# Side-chain replacements in a nanobody against bacterial acylphosphatase

The target, bacterial acylphosphatase: MAVKRAHLWIEGRVQGVFYRAWTRQMATGLGLKGWVKNLPDGRVEAVFEGPEEKVQEAIKHCWQGPPAARVTDIDIQWEEPEGDYKGFEIRYY

The starting nanobody, numbered sequentially along its chain: QLQLVESGGGLVQAGGSMRLSCAASRNTEWYVVGWHRQAPGKQRELVAKIVFALTNYADSVKGRFTISRDNTKNTVYLQMNSLKVEDTAVYYCAARDVFTGVVYWGQGTQVTVSS

A model of the two together, with the target as the first chain:
Amino acid sequence: MAVKRAHLWIEGRVQGVFYRAWTRQMATGLGLKGWVKNLPDGRVEAVFEGPEEKVQEAIKHCWQGPPAARVTDIDIQWEEPEGDYKGFEIRYY
Amino acid sequence: QLQLVESGGGLVQAGGSMRLSCAASRNTEWYVVGWHRQAPGKQRELVAKIVFALTNYADSVKGRFTISRDNTKNTVYLQMNSLKVEDTAVYYCAARDVFTGVVYWGQGTQVTVSS
Repeated sequence: MAVKRAHLWIEGRVQGVFYRAWTRQMATGLGLKGWVKNLPDGRVEAVFEGPEEKVQEAIKHCWQGPPAARVTDIDIQWEEPEGDYKGFEIRYY
Repeated sequence: QLQLVESGGGLVQAGGSMRLSCAASRNTEWYVVGWHRQAPGKQRELVAKIVFALTNYADSVKGRFTISRDNTKNTVYLQMNSLKVEDTAVYYCAARDVFTGVVYWGQGTQVTVSS
């Protein structure tokens, strides 16, 4: 199983709705590594690293998000895996 | 390669209704499928899009248009109600692969709304 890295920019009503905490719980449950953070422009940015099938499942879940979220678009870039994440974290910077 | 074919366009009186269909050559479950329109002399604009069960609409059509998807028929619909002359355009179906970002376009169907 090849390790893949997906880099996402998530648009919509996605801040102030527990999106980051929800993402960490979801990604951890899938065994994925990476991070999620809020951007100053109102988007959420996330990186998922792990088996391709699990990364794709995370992308599907991100379109739904937590109940209070309203996702309108997701931009995705596939990148080379870094391979050195220890878990899935929320970043505040 | 995904192929998209629009149908259902034509002439309709203002205030009337019309349903457009976008038939895909395969399942679009993992695609953002959208209807775009281009009026003469204007830029093409997004009208509505659907991904999984989530829908989004341009402000100019909210409350009048409804996008829906039937995955068993590989078809996405645009139900257009309370049509206005300003809705006259060529309507295009587009699908963007959720994972790759690749976009496929249909050839378009003309909608003409007469007063």

All structures and binding effects here are computed predictions that only experiments could confirm.

## N56H

Q: Does N56H, in CDR2, make this nanobody a better predicted binder?

A: Yes, it does. The asparagine rests against target T72, whereas the histidine forms a hydrogen bond to the backbone of target V71. That bond may outweigh the salt bridge lost between binder K49 and target D73. This mutant becomes the parent sequence.

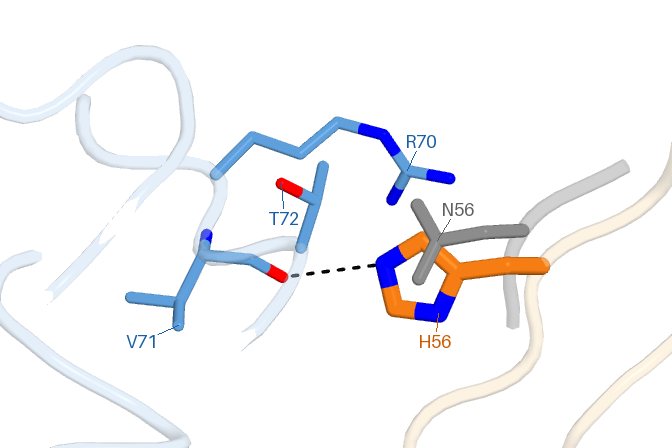
N56H beside target R70, V71 and T72, with the old side chain gray, the new one orange and target residues blue. Each close-up shows one of several predicted models, with close polar atoms joined by dashes; the discussion ignores those that don't recur across predictions.

## R96Q

Q: Up, down or flat: predicted binding after R96Q, in CDR3?

A: Down. The arginine forms a salt bridge with D73 on a target strand, while neutral glutamine finds no lasting partner. Losing the charge pair is the likely cost, and the parent sequence keeps R96.

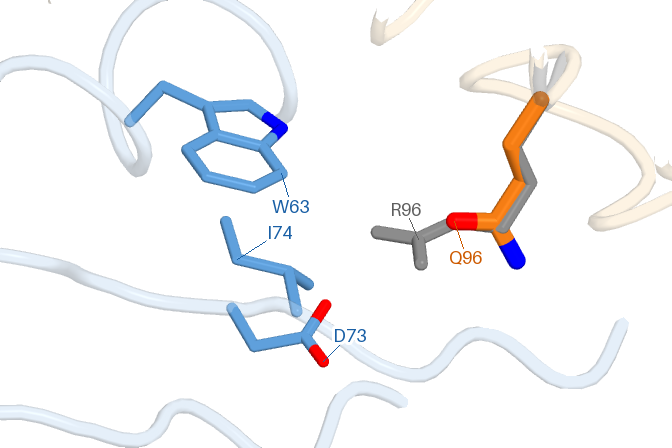
R96Q with target W63, D73 and I74.

## F99L

Q: In modelled binding, is the CDR3 mutant F99L an improvement or a regression over the parent sequence?

A: A regression. Both residues touch target Q56 and I59 and make a backbone hydrogen bond to target W78, but leucine trades packing against W78 for target K60. Contacts shift elsewhere too, with binder L54 leaving target W63 and binder K49 regaining its salt bridge, so the cause is hard to locate. The replacement is set aside.

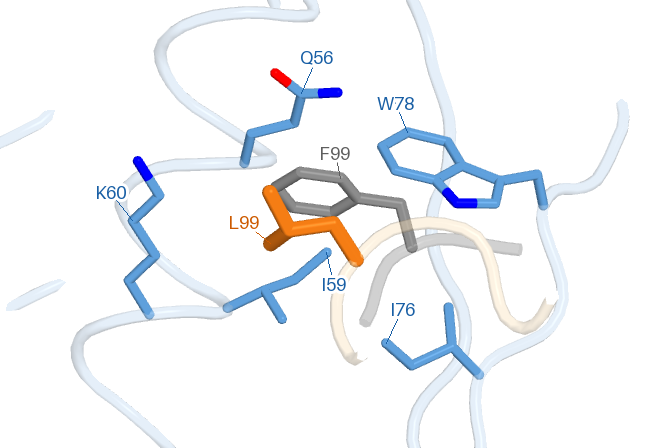
F99L among target Q56, I59, K60, I76 and W78.

## V51T

Q: Is V51T, in CDR2, expected to make a better binder?

A: No, it is about the same. Threonine is close to valine in shape and still lies against W63 on the target helix. Binder F52 and L54 lose their contacts with that tryptophan, but gains such as a hydrogen bond from binder R96 to the backbone of target I74 may compensate. V51 stays.

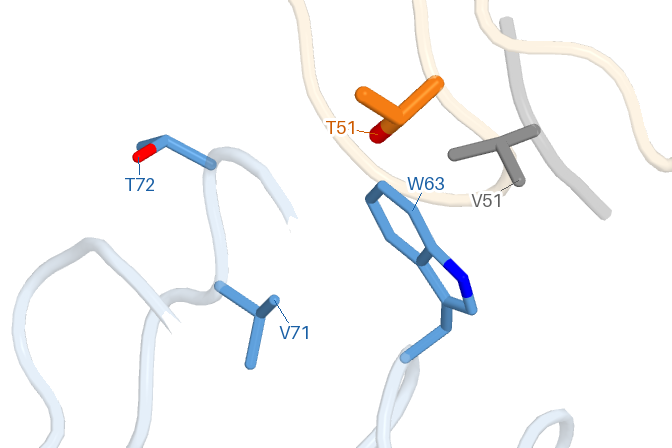
V51T with target W63, V71 and T72.

## V51F

Q: Does computed binding go up, go down or stay flat after V51F?

A: Far down. Valine fits against target W63, whereas the phenylalanine mutant cannot be placed reliably on the target. Since threonine is tolerated, the site probably has room for a small branched side chain and too little for a ring. The parent sequence stands.

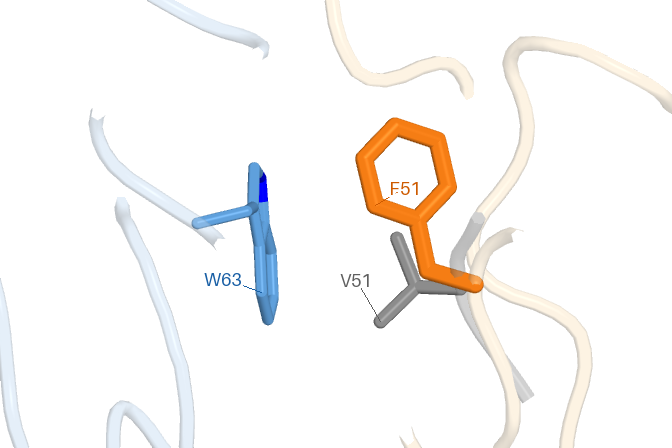
V51F next to target W63.

## V98L

Q: Is V98L, in CDR3, a predicted improvement or a regression?

A: Neither; it performs on par. Valine only grazes target I59, W63 and I76, and the longer leucine settles against the last two. Meanwhile, contact with target I59 passes from binder F99 to binder W30. The closer packing brings no evident benefit, so V98 remains.

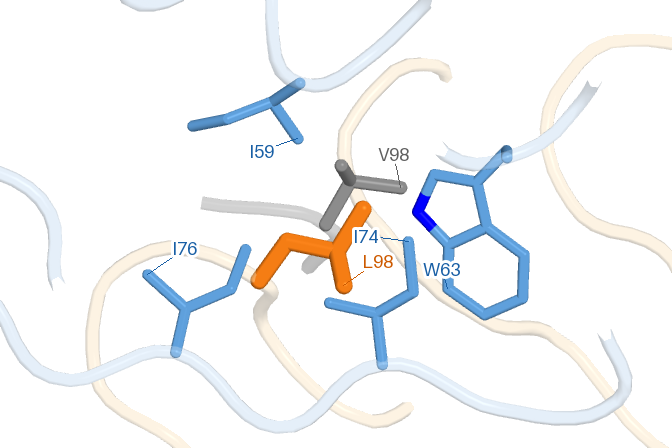
V98L among target I59, W63, I74 and I76.

## T55I

Q: Does T55I, in CDR2, give a better predicted binder?

A: No, a worse one. The threonine has no persistent target contact in this parent sequence, yet the isoleucine mutant has no dependable bound arrangement. The contacts do not explain this, though the hydroxyl might help shape the loop. T55 is retained.

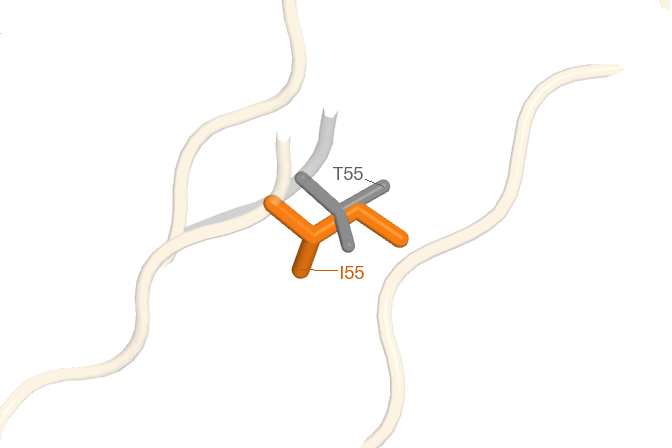
T55I, with no target residue near enough to be drawn.

## T100P

Q: Up, down or flat: expected binding after T100P, in CDR3?

A: Sharply down. The threonine holds no steady partner on the target, but with proline the binding geometry becomes uncertain. Proline restricts the backbone and removes an amide hydrogen, which could distort the loop where binder F99 bonds to target W78. The mutant is dropped.

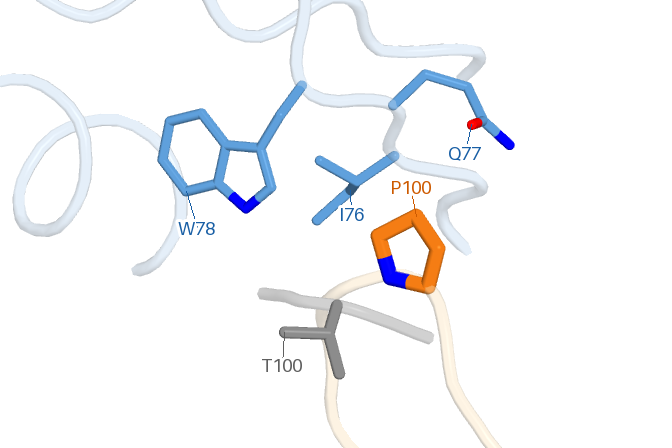
T100P near target I76, Q77 and W78.

## L54V

Q: For modelled binding, is L54V, in CDR2, an improvement or a regression?

A: An improvement. Leucine presses against target W63 and Q64, while the shorter valine only brushes them and target V71. Lighter contact does not itself explain a gain, but a smaller side chain may let the loop settle more comfortably. V54 joins H56 in the parent sequence.

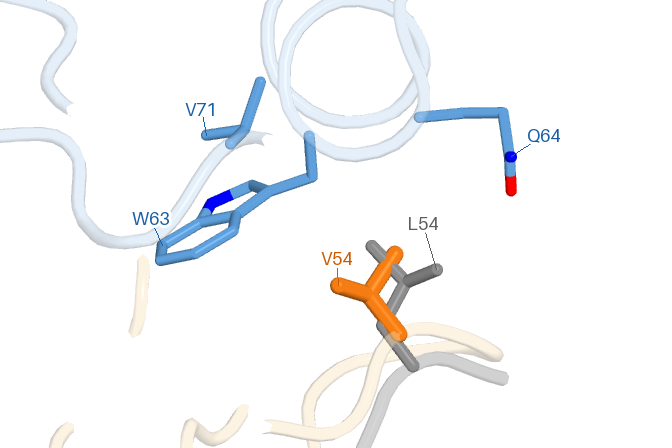
L54V with target W63, Q64 and V71.

## H56D

Q: Does H56D improve the nanobody's predicted binding?

A: No, it weakens it. Histidine lies against target R70 and T72 and bonds to the backbone of target V71, whereas aspartate hardly reaches T72. A carboxylate cannot donate a hydrogen bond, which may account for the loss. Binder E29 also loses its salt bridge to target K60. The parent sequence is unchanged.

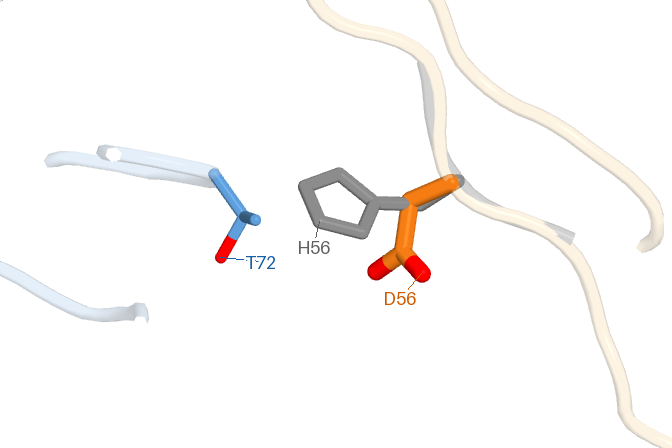
H56D beside target T72, with the old binder laid onto the new pose.

## W30Y and T55F

Q: Up, down or flat: computed binding after W30Y in CDR1 together with T55F in CDR2?

A: Down by a wide margin. Tyrosine keeps the tryptophan's contact with target K60. Binder T55 now has a backbone hydrogen bond to target R70 in the parent sequence, and phenylalanine loses it. The salt bridge from binder E29 to target K60 also goes. Position 55 is a reasonable suspect, but neither replacement is tested alone, and neither is kept.

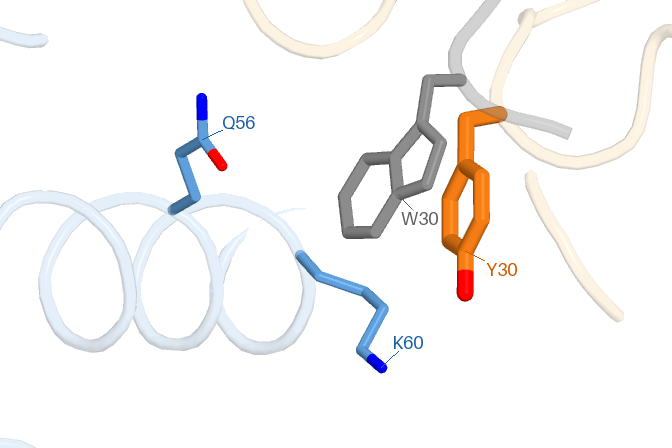
W30Y with target Q56 and K60.

## V54W and R96F

Q: Are V54W and R96F together a predicted improvement or a regression?

A: A large regression. In the parent sequence, V54 skims target W63, Q64 and V71, and R96 pairs with target D73. The double mutant yields no trustworthy complex. Tryptophan may crowd CDR2, and phenylalanine cannot form the salt bridge, but their shares of the damage cannot be separated. Both are discarded.

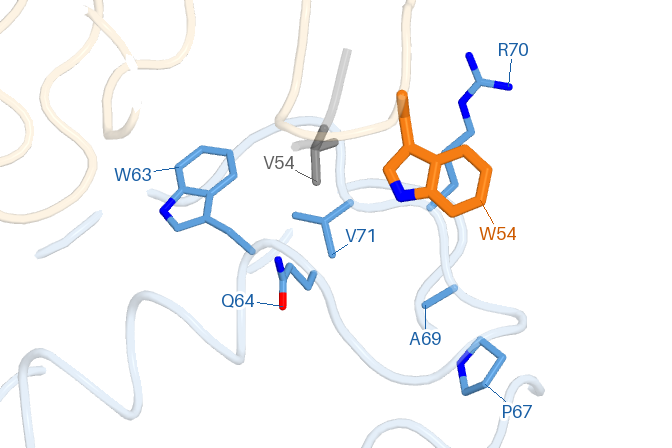
V54W among target W63, Q64, P67, A69, R70 and V71.

## T55D

Q: Is T55D expected to make a better binder?

A: No, a much worse one. Aspartate loses the threonine's backbone bond to target R70, and neighboring binder H56 loses its bond to target V71. With both a hydrophobic and a charged single replacement faring poorly, threonine probably supports the loop shape that presents these groups. T55 stays.

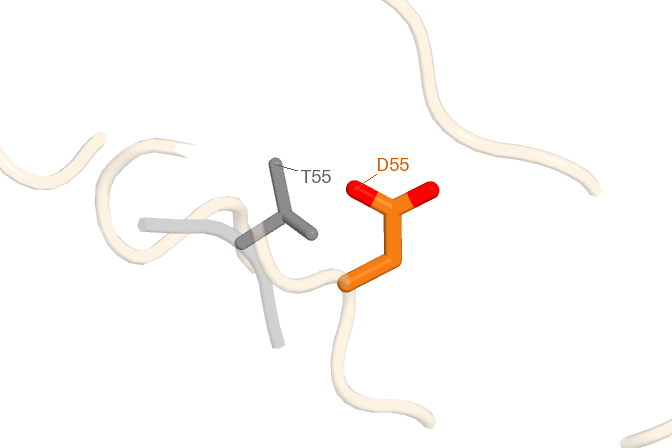
T55D, with no target residue within drawing distance.

## H56R

Q: Which way does predicted binding move after H56R: up, down or neither?

A: Steeply down. Histidine fits along target R70, V71 and T72, but no convincing placement emerges for the arginine mutant. Its long, positive side chain may be too large here or be repelled by target R70. This mutant is not carried forward.

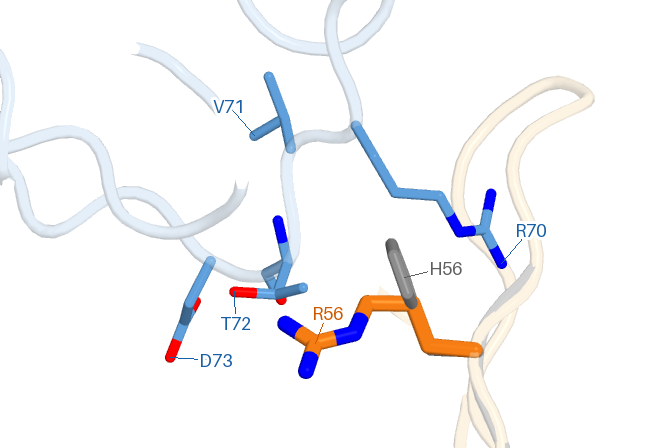
H56R laid onto the earlier design's pose, beside target R70, V71, T72 and D73.

## W30R and F99Y

Q: In computed binding, is W30R with F99Y an improvement or a regression?

A: A regression. Arginine gives up the tryptophan's contact with target K60, plausibly because like charges repel, and binder E29 loses its salt bridge to that lysine. Tyrosine keeps the contacts with target Q56 and I59 and the backbone bond to target W78, but no longer nestles against W78. Either replacement could be responsible, and the parent sequence takes neither.

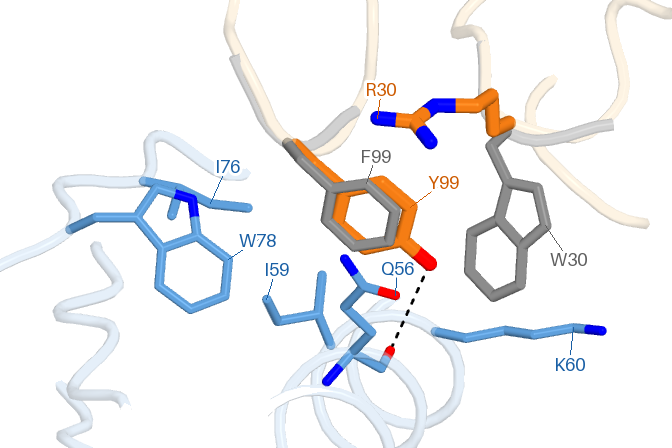
F99Y and W30R with target Q56, I59, K60, I76 and W78.

## F99L on the V54 parent sequence

Q: Does F99L make a better predicted binder when the parent sequence carries V54?

A: Yes, it does. Leucine keeps the contact with target Q56 and the backbone bond to target W78, while giving up the ring's packing against I59 and W78. Elsewhere, binder W30 gains target Q56 and binder V54 gains target Q64, suggesting a better seat along the helix.

The same replacement is unfavorable alongside L54, so its effect appears to depend on a residue in another loop. L99 enters the parent sequence.

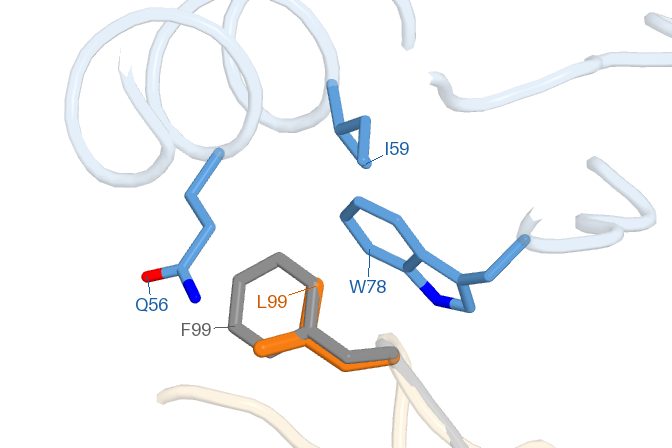
F99L with target Q56, I59 and W78.

## H56Y and L99F

Q: Up, down or flat: modelled binding after H56Y with L99F?

A: Down. Histidine now rests only on target T72, while tyrosine spans target R70, V71 and T72 and bonds to the V71 backbone. Phenylalanine recovers packing against target I59 and W78 but lacks leucine's backbone bond to W78, and binder E29 parts from target K60. Undoing the favorable F99L could explain the decline, leaving tyrosine's own effect unclear. The pair is not kept.

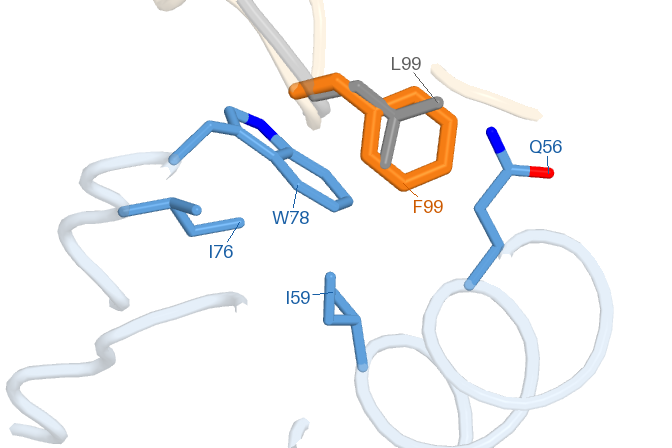
L99F among target Q56, I59, I76 and W78.

## A53G and H56N

Q: Is the CDR2 double mutant A53G with H56N a predicted improvement or a regression?

A: An improvement. Asparagine keeps histidine's contact with target T72 and adds a hydrogen bond to the backbone of target V71, which it does not make in the starting nanobody. Neither alanine nor glycine at binder position 53 holds on to the target. Glycine's flexibility might help position the asparagine, but no mutant isolates that effect. Both replacements are carried forward.

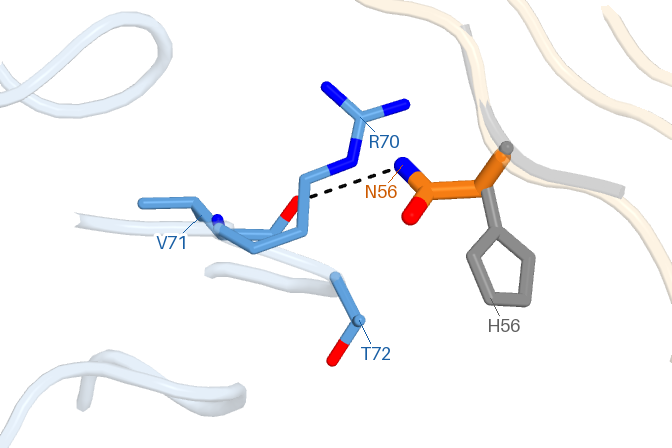
H56N beside target R70, V71 and T72.

## What this target wants from a binder

The best design carries A53G, L54V and F99L, with position 56 back at asparagine, and is predicted to bind far better than the start.

Its sequence is: QLQLVESGGGLVQAGGSMRLSCAASRNTEWYVVGWHRQAPGKQRELVAKIVFGVTNYADSVKGRFTISRDNTKNTVYLQMNSLKVEDTAVYYCAARDVLTGVVYWGQGTQVTVSS

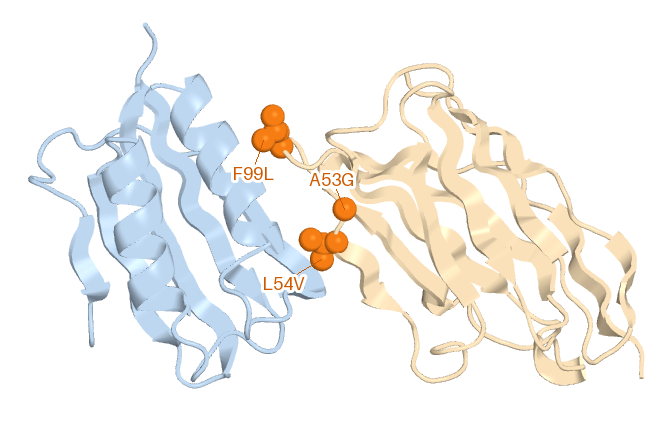
The whole final complex, with the target pale blue, the binder pale orange and the replacements A53G, L54V and F99L as orange spheres.

The predictions favor a binder that covers the target's helix with mostly hydrophobic side chains and meets the neighboring strands with polar bonds. On the helix, target W63 is surrounded by binder V32, V51 and F52. Target K60 lies against the aromatic rings of binder W30 and F52 and pairs with the negative charge of binder E29. Binder W30 and L99 cover target Q56, and binder V54 meets target Q64.

Along the strands and the adjoining loop, the favored pattern is a positive charge at binder 96 for target D73 and a threonine at binder 55, whose backbone bonds to target R70. Binder 56 suits a modest-sized hydrogen-bonding residue, asparagine or histidine, facing the backbone of target V71. Binder 99 bonds through its backbone to target W78, and whether leucine or phenylalanine serves better there depends on position 54.

The predictions also favor compact side chains at binder 51 and 54. They argue against a bulky ring at 51, replacing T55, aspartate or arginine at 56, removing the charge at 96 and proline at 100. Extra contact alone is a poor guide on this surface, since each replacement in the best design makes a side chain smaller.